Interviewer: The target is bacterial thioredoxin, a small protein that reduces disulfide bonds. Its sequence is: MSNTVKVTDDTFKAEVLESDVPVIVDFWATWCGPCLQIAPILEELAGEYAGKVKIAKLDSDENPAITAAYGVVSIPTLNFYSGGELVKSIVGGRPKRILVEEIDALLS

The starting binder is a nanobody, numbered sequentially along its chain: QVQLVESGGGLVQAGGSLRLSCGASGTSFIIEWMGWYRQASGKQRELVASITDDGITYYADSVKGRFTISRDNAKNTVYLQMNSLKPEDTAVYYCKAAAREGYYNVLYWGQGTQVTVSS

In silico complex, binder last:
Amino acid sequence: MSNTVKVTDDTFKAEVLESDVPVIVDFWATWCGPCLQIAPILEELAGEYAGKVKIAKLDSDENPAITAAYGVVSIPTLNFYSGGELVKSIVGGRPKRILVEEIDALLS
Amino acid sequence: QVQLVESGGGLVQAGGSLRLSCGASGTSFIIEWMGWYRQASGKQRELVASITDDGITYYADSVKGRFTISRDNAKNTVYLQMNSLKPEDTAVYYCKAAAREGYYNVLYWGQGTQVTVSS
Repeated sequence: MSNTVKVTDDTFKAEVLESDVPVIVDFWATWCGPCLQIAPILEELAGEYAGKVKIAKLDSDENPAITAAYGVVSIPTLNFYSGGELVKSIVGGRPKRILVEEIDALLS
Repeated sequence: QVQLVESGGGLVQAGGSLRLSCGASGTSFIIEWMGWYRQASGKQRELVASITDDGITYYADSVKGRFTISRDNAKNTVYLQMNSLKPEDTAVYYCKAAAREGYYNVLYWGQGTQVTVSS
């Protein structure tokens, strides 16, 4: 069972904007090498922050409406949502240490 | 900066064929992925077909067996051969491309080309 949550154009509002905890959305695609390289890091973090942060994955090829709505023009992009609002956006892969720092800042 | 230019759209009778082209210019980066989306009036844009630079293809169920995607990597050009066209294939068709830049891919869209299939 994956620790991350699949979200789509149709489920984004309920799973991300209406979430009781902050949500990190990974905009990715199956052919995107850098996207695939960060996927295991996101699985680890989703487990380590279970109950505190939801980590969601949105396939940008299959979900163009949300991808366009948030102006995502590069992948991977990690968008951080809290209280139904986009509060931070990170383009490109990052080491786990950097992502931990960003999640901890979001929760502080 | 990548620019995508679609061509080949038009009016065709049901059962007919069209071939769409999309050329990518303005980059020395590898275009790792190219694809076609369509958007019918009043509907959401949907992925129709795609192809990677090493030839791996995807097709939406609604077009399998009727549409064929191919690309010419030397020209960074993607083609969509559309056979056995139906009125429900009527839409604006958009080209999309992904160019690799280090730790990420940049996504580019074309302006779209209208395909109209009359009954």

Where does it sit?

Designer: Mostly on target loops: around W31, from S60 to E62, from V72 to P76, and at G92 and G93. Helical P34 and P64 and strand residue V91 border the site. All structures and binding effects here are computed predictions, with no experimental standing. Each mutant is compared with the working design, meaning the best so far.

Interviewer: What happens with Y103→T and L107→R, both in the binder's CDR3?

Designer: The mutant scores far below the starting design. Y103 only grazes the target, but L107 lies against target W31, V73 and I75, and its backbone hydrogen-bonds to that of V73. Burying a charge in that greasy patch is plausibly costly, though the mutant has no reliable placement and neither replacement is tested alone.

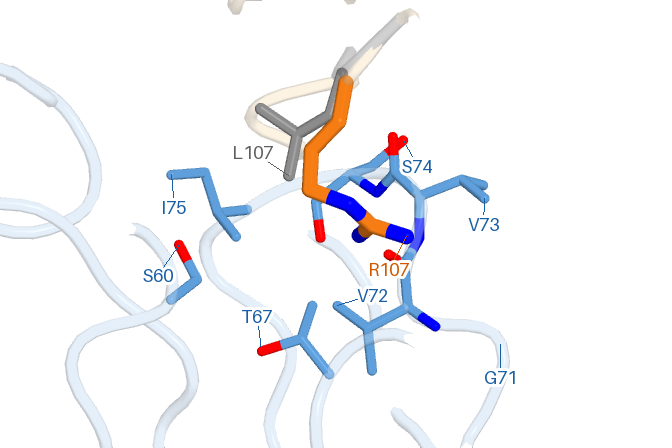
L107→R laid onto the earlier pose near target V73 and I75, with the old side chain gray, the new one orange and target residues blue. These views use one predicted model apiece and draw its polar contacts as dashes; the description keeps to bonds found in a majority of the models.

Interviewer: And G102→R, in the same loop?

Designer: Predicted affinity is essentially unchanged, so the working design stays. Glycine and arginine both just brush target P34, which suggests that the added side chain finds little to engage.

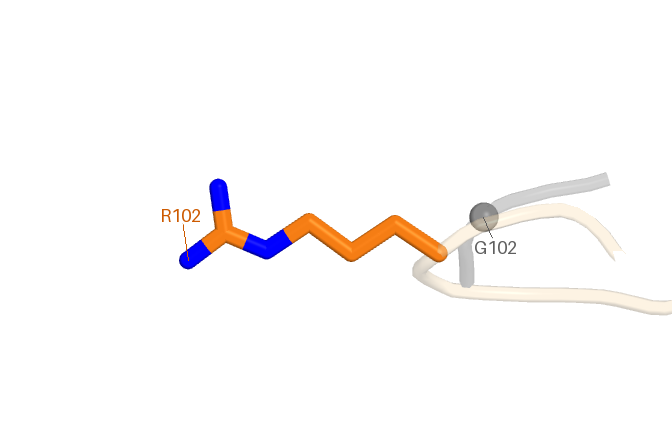
G102→R, with no target residue near enough to be drawn.

Interviewer: How about Y104→V with L107→F?

Designer: That pair is expected to hurt. Binder Y104 rests on target S74, V91 and G92, a surface that valine may be too short to cover. Phenylalanine keeps position 107 hydrophobic but adds bulk. The mutant's position is uncertain, so its contacts cannot tell us which replacement matters.

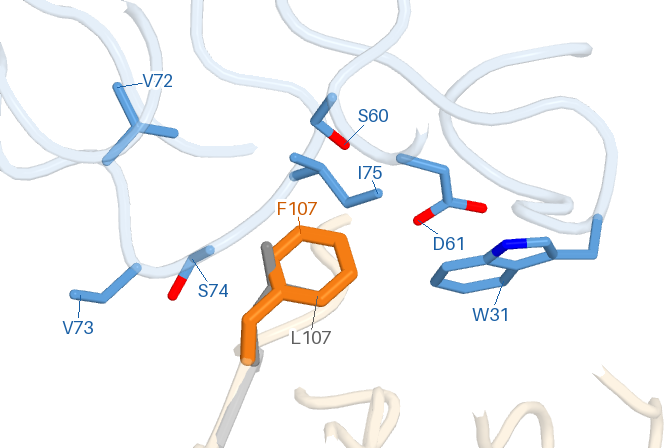
L107→F laid onto the earlier pose beside target W31, V73 and I75.

Interviewer: What do A98→I and N105→Y do?

Designer: Predicted affinity decreases sharply. Both original CDR3 residues lean on target W31, and N105 also forms a backbone hydrogen bond with target I75. Enlarging both may crowd the tryptophan, but that is an inference, since no dependable pose emerges.

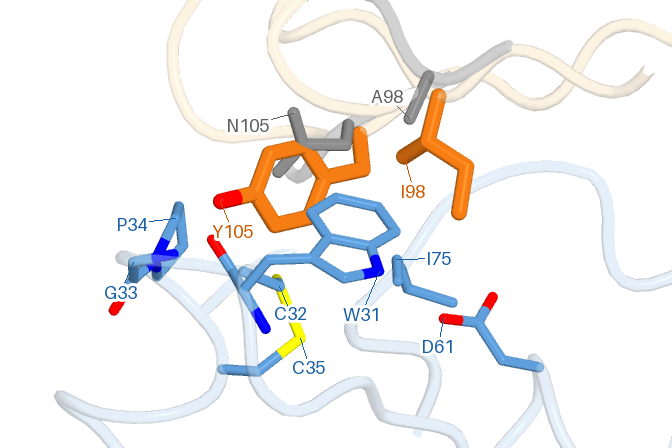
N105→Y and A98→I laid onto the earlier pose near target W31, P34 and I75.

Interviewer: Suppose E32→K in CDR1 is combined with Y104→S.

Designer: It scores below the starting design. Binder E32 has only a glancing contact with target W31, and lysine reverses its charge. Serine removes the ring that covers target V91 and G92. Losing that surface could explain the drop, but the replacements come together and the resulting complex is uncertain.

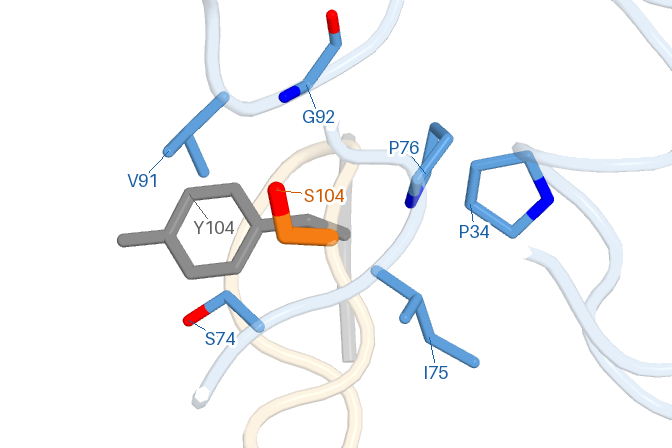
Y104→S laid onto the earlier pose by target S74, V91 and G92.

Interviewer: What about N105→G and L107→I?

Designer: They are expected to hurt badly. These binder positions make the backbone hydrogen bonds to target I75 and V73. Glycine loosens a backbone, while isoleucine branches right beside it, so either might disturb the pairing. The mutant cannot be placed well enough to check.

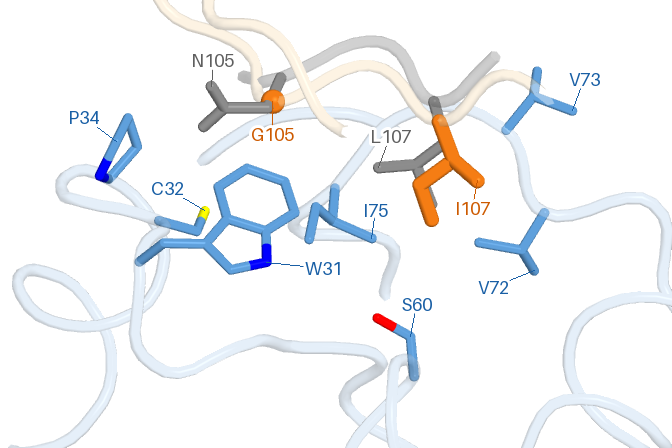
L107→I and N105→G near target W31, V73 and I75.

Interviewer: And W33→M alongside L107→Y?

Designer: Predicted affinity decreases steeply, and the starting sequence remains the working design. Binder W33, in CDR1, presses against target W31 and D61. Methionine gives up that broad ring, while tyrosine brings a hydroxyl toward the hydrophobic patch around target V73 and I75. Either could be unfavorable, and there is no trustworthy pose to consult.

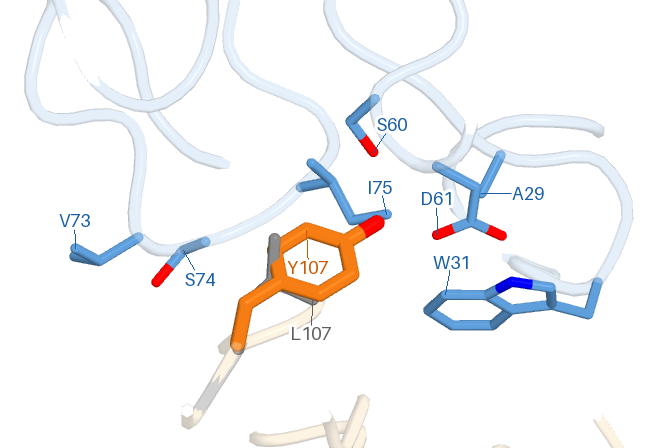
L107→Y laid onto the earlier pose among target W31, S60, V73 and I75.

Interviewer: What does Y58→K do in CDR2?

Designer: It scores far above the starting design and becomes the working design. The tyrosine has no lasting contact with the target, whereas lysine forms a salt bridge with target E62. Its long, positively charged side chain suits this acidic loop. As the only replacement, it can take the credit.

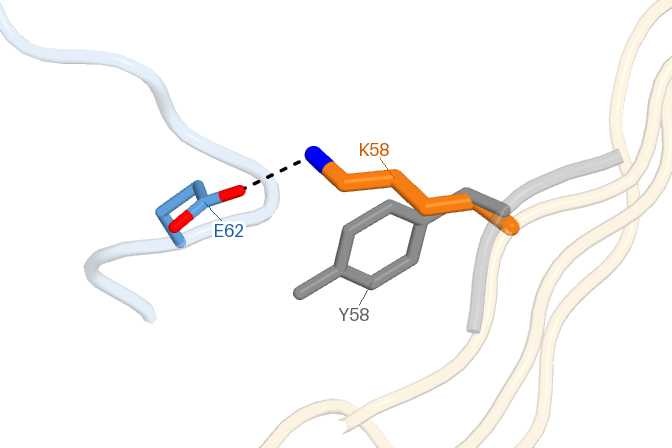
Y58→K next to target E62.

Interviewer: With K58 in place, how do T52→V and N105→H fare?

Designer: Predicted affinity increases, and both are carried forward. In CDR2, position 52 skims target W31 with either side chain. Histidine at 105 keeps the W31 contact and the backbone bond to I75, and its ring also reaches target C32 and P34. Binder Y103 gains a backbone hydrogen bond with target G93. The contacts point toward histidine filling the space better, though its effect is not isolated.

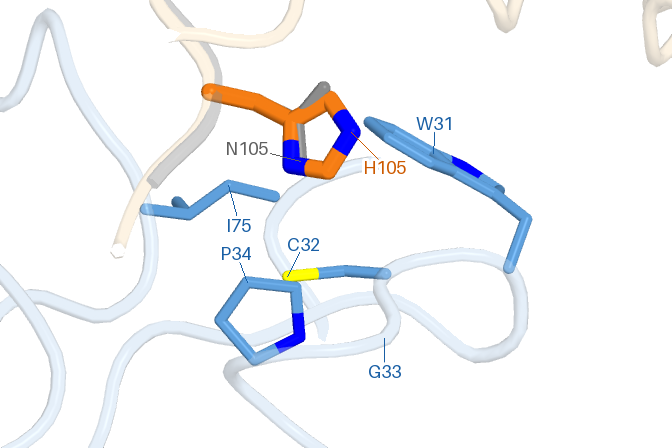
N105→H beside target W31, C32, P34 and I75.

Interviewer: What comes of K96→S and G102→V in CDR3?

Designer: This mutant scores below the working design. Binder K96 forms a salt bridge with target D61, and serine makes no consistent contact in its place. Position 102 still only brushes target P34. Binder W33 gains a hydrogen bond to D61, while binder R100 comes off P34. The missing charge pair is a possible cause, but an unproven one.

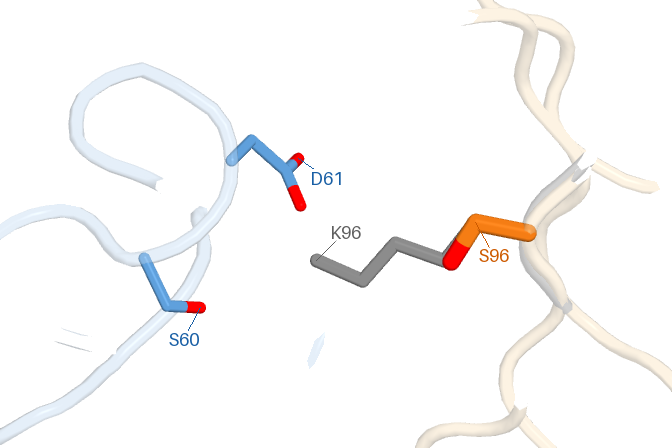
K96→S near target S60 and D61.

Interviewer: And Y104→R by itself?

Designer: It is expected to hurt. Arginine loses the tyrosine's hold on target V91 and G92 and hardly meets S74. The binder gains some contacts elsewhere, including W109 with target P64, but its Y103 loses the bond to G93, H105 leaves C32 and R100 leaves P34. A flat ring appears to seat this loop better than a flexible, charged chain.

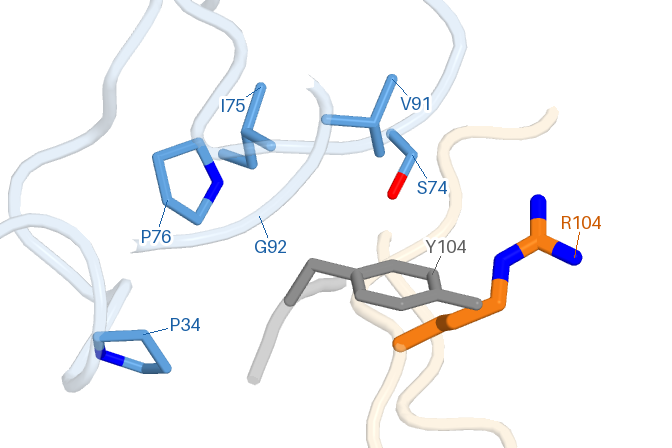
Y104→R by target S74, V91 and G92.

Interviewer: What if K96→D accompanies Y104→F?

Designer: Predicted affinity decreases greatly. Aspartate puts a negative charge where lysine paired with target D61, so repulsion is a reasonable guess. Phenylalanine keeps the ring at 104 and drops only the hydroxyl. With no credible pose and both replacements present, we cannot tell whether that hydroxyl matters.

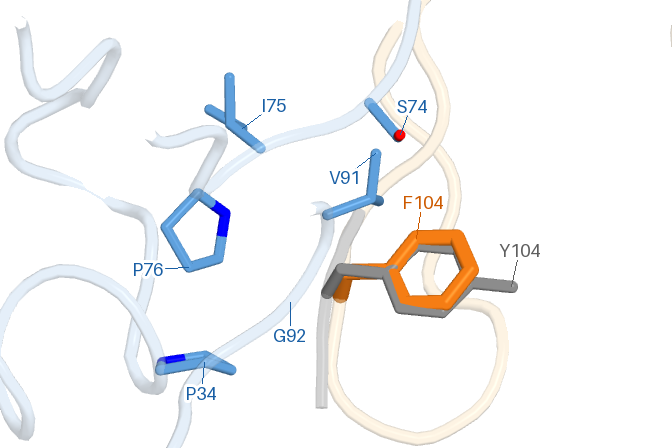
Y104→F near target S74, V91 and G92.

Interviewer: How does K58→Y go with Y104→V?

Designer: The combination scores far below the working design. Restoring tyrosine at 58 removes the salt bridge to target E62, undoing the earlier gain. Valine touches target S74 and I75 but no longer V91 or G92, and binder Y103 loses its bond to G93. New contacts from binder R45 and W109 to target P64 apparently fail to compensate.

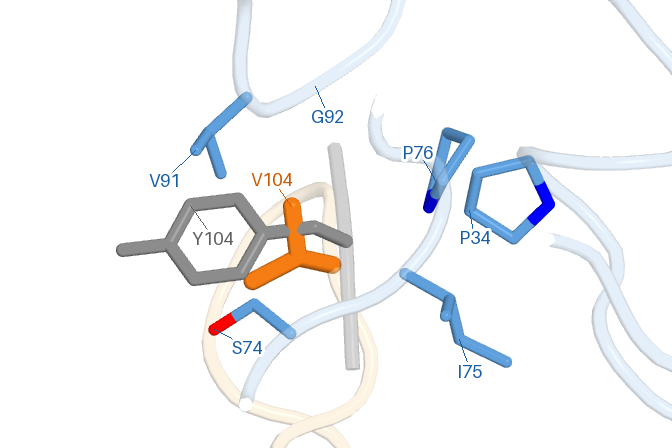
Y104→V among target S74, I75, V91 and G92.

Interviewer: What about the neighbors H105→L and V106→I?

Designer: Together they are expected to hurt. Leucine keeps the histidine's target partners, and position 106 stays in faint contact with V73 and S74, so local contacts don't explain it. Farther away, binder W33 leaves target D61, while framework Y37 leaves target P64 and trades its hydrogen bond to the D61 backbone for another to that residue. The binder may be sitting differently.

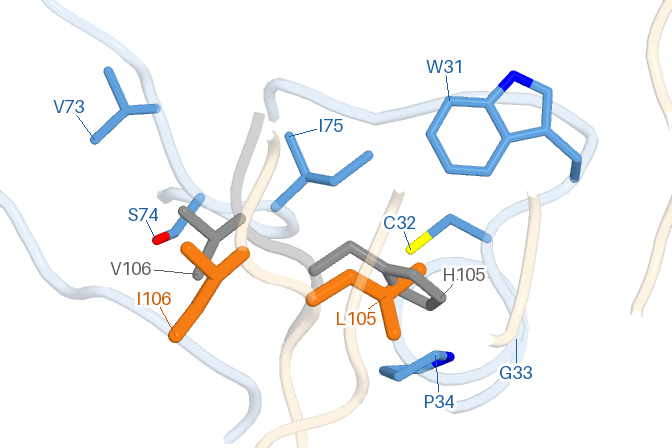
H105→L and V106→I near target W31, P34, V73 and S74.

Interviewer: And G102→T with L107→F?

Designer: Predicted affinity increases, making this the working design. Threonine, like glycine, only grazes target P34. In this background L107 contacts target V73 and I75; phenylalanine keeps both, along with the backbone bond to V73, and extends to W31 and S60. Binder V52 also settles against W31. The gain comes despite losing the K96 salt bridge, R100's contact with P34 and Y104's with S74.

Fuller packing by the ring is the likeliest reason, though it is not isolated. The earlier drop with L107→F may therefore reflect its partner, Y104→V, or the different background.

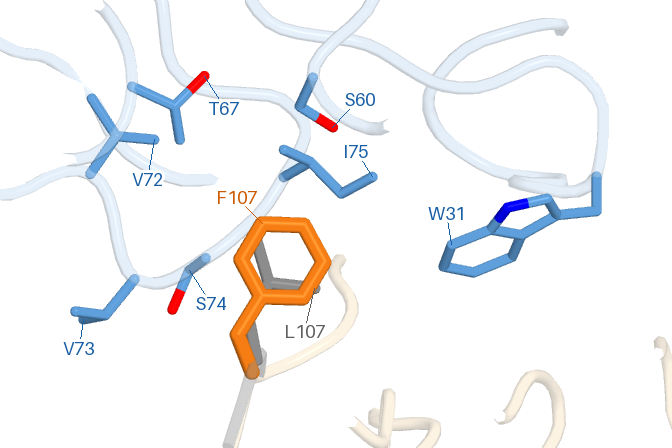
L107→F against target W31, S60, V73 and I75.

Interviewer: What is the effect of W33→R and V52→T?

Designer: The mutant scores well below the working design, a large drop. Arginine still contacts target W31 and forms a salt bridge with D61, while threonine loses the valine's contact with W31. The new charge pair seemingly cannot make up for less hydrophobic surface around the target's tryptophan, although the two replacements cannot be separated.

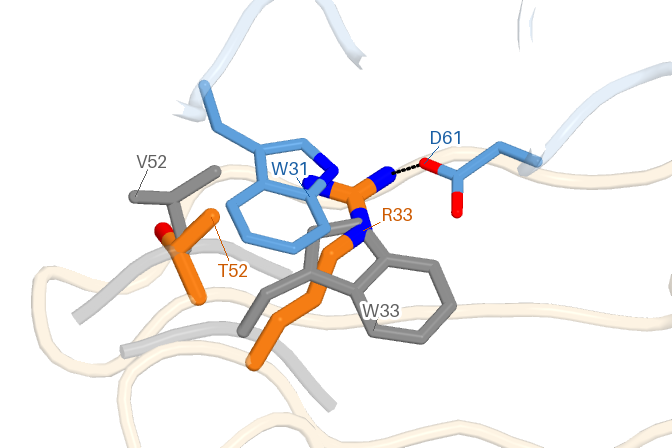
W33→R and V52→T beside target W31 and D61.

Interviewer: Which design comes out best overall?

Designer: The one carrying T52→V, Y58→K, G102→T, N105→H and L107→F. It scores far above the start, and its interface is predicted with confidence. Its sequence is: QVQLVESGGGLVQAGGSLRLSCGASGTSFIIEWMGWYRQASGKQRELVASIVDDGITKYADSVKGRFTISRDNAKNTVYLQMNSLKPEDTAVYYCKAAARETYYHVFYWGQGTQVTVSS

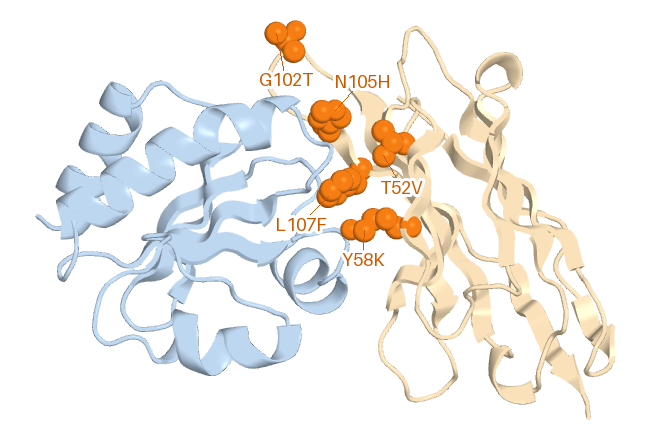
The final complex, with the target pale blue, the binder pale orange and side chains that differ from the start as orange spheres.

Interviewer: So what does this target want from a binder?

Designer: The predictions favor a close, largely hydrophobic fit around target W31, built from binder W33, V52, a small A98, H105 and F107, with E32 alongside. They favor CDR3 backbone bonds from 103, 105 and 107 to target G93, I75 and V73. Position 105 does best with histidine reaching C32 and P34, 107 with phenylalanine, and 104 with tyrosine over V91 and G92. Framework Y37 and L47 support the region around target D61.

The clearest single gain is lysine at 58 facing target E62. Salt bridges to D61 seem less decisive, since the best design has none. The predictions disfavor arginine at 104 and, on weaker evidence from paired replacements, small side chains there, loss of W33, a charge at 107, an acid at 96, and enlarging 98 and 105 together.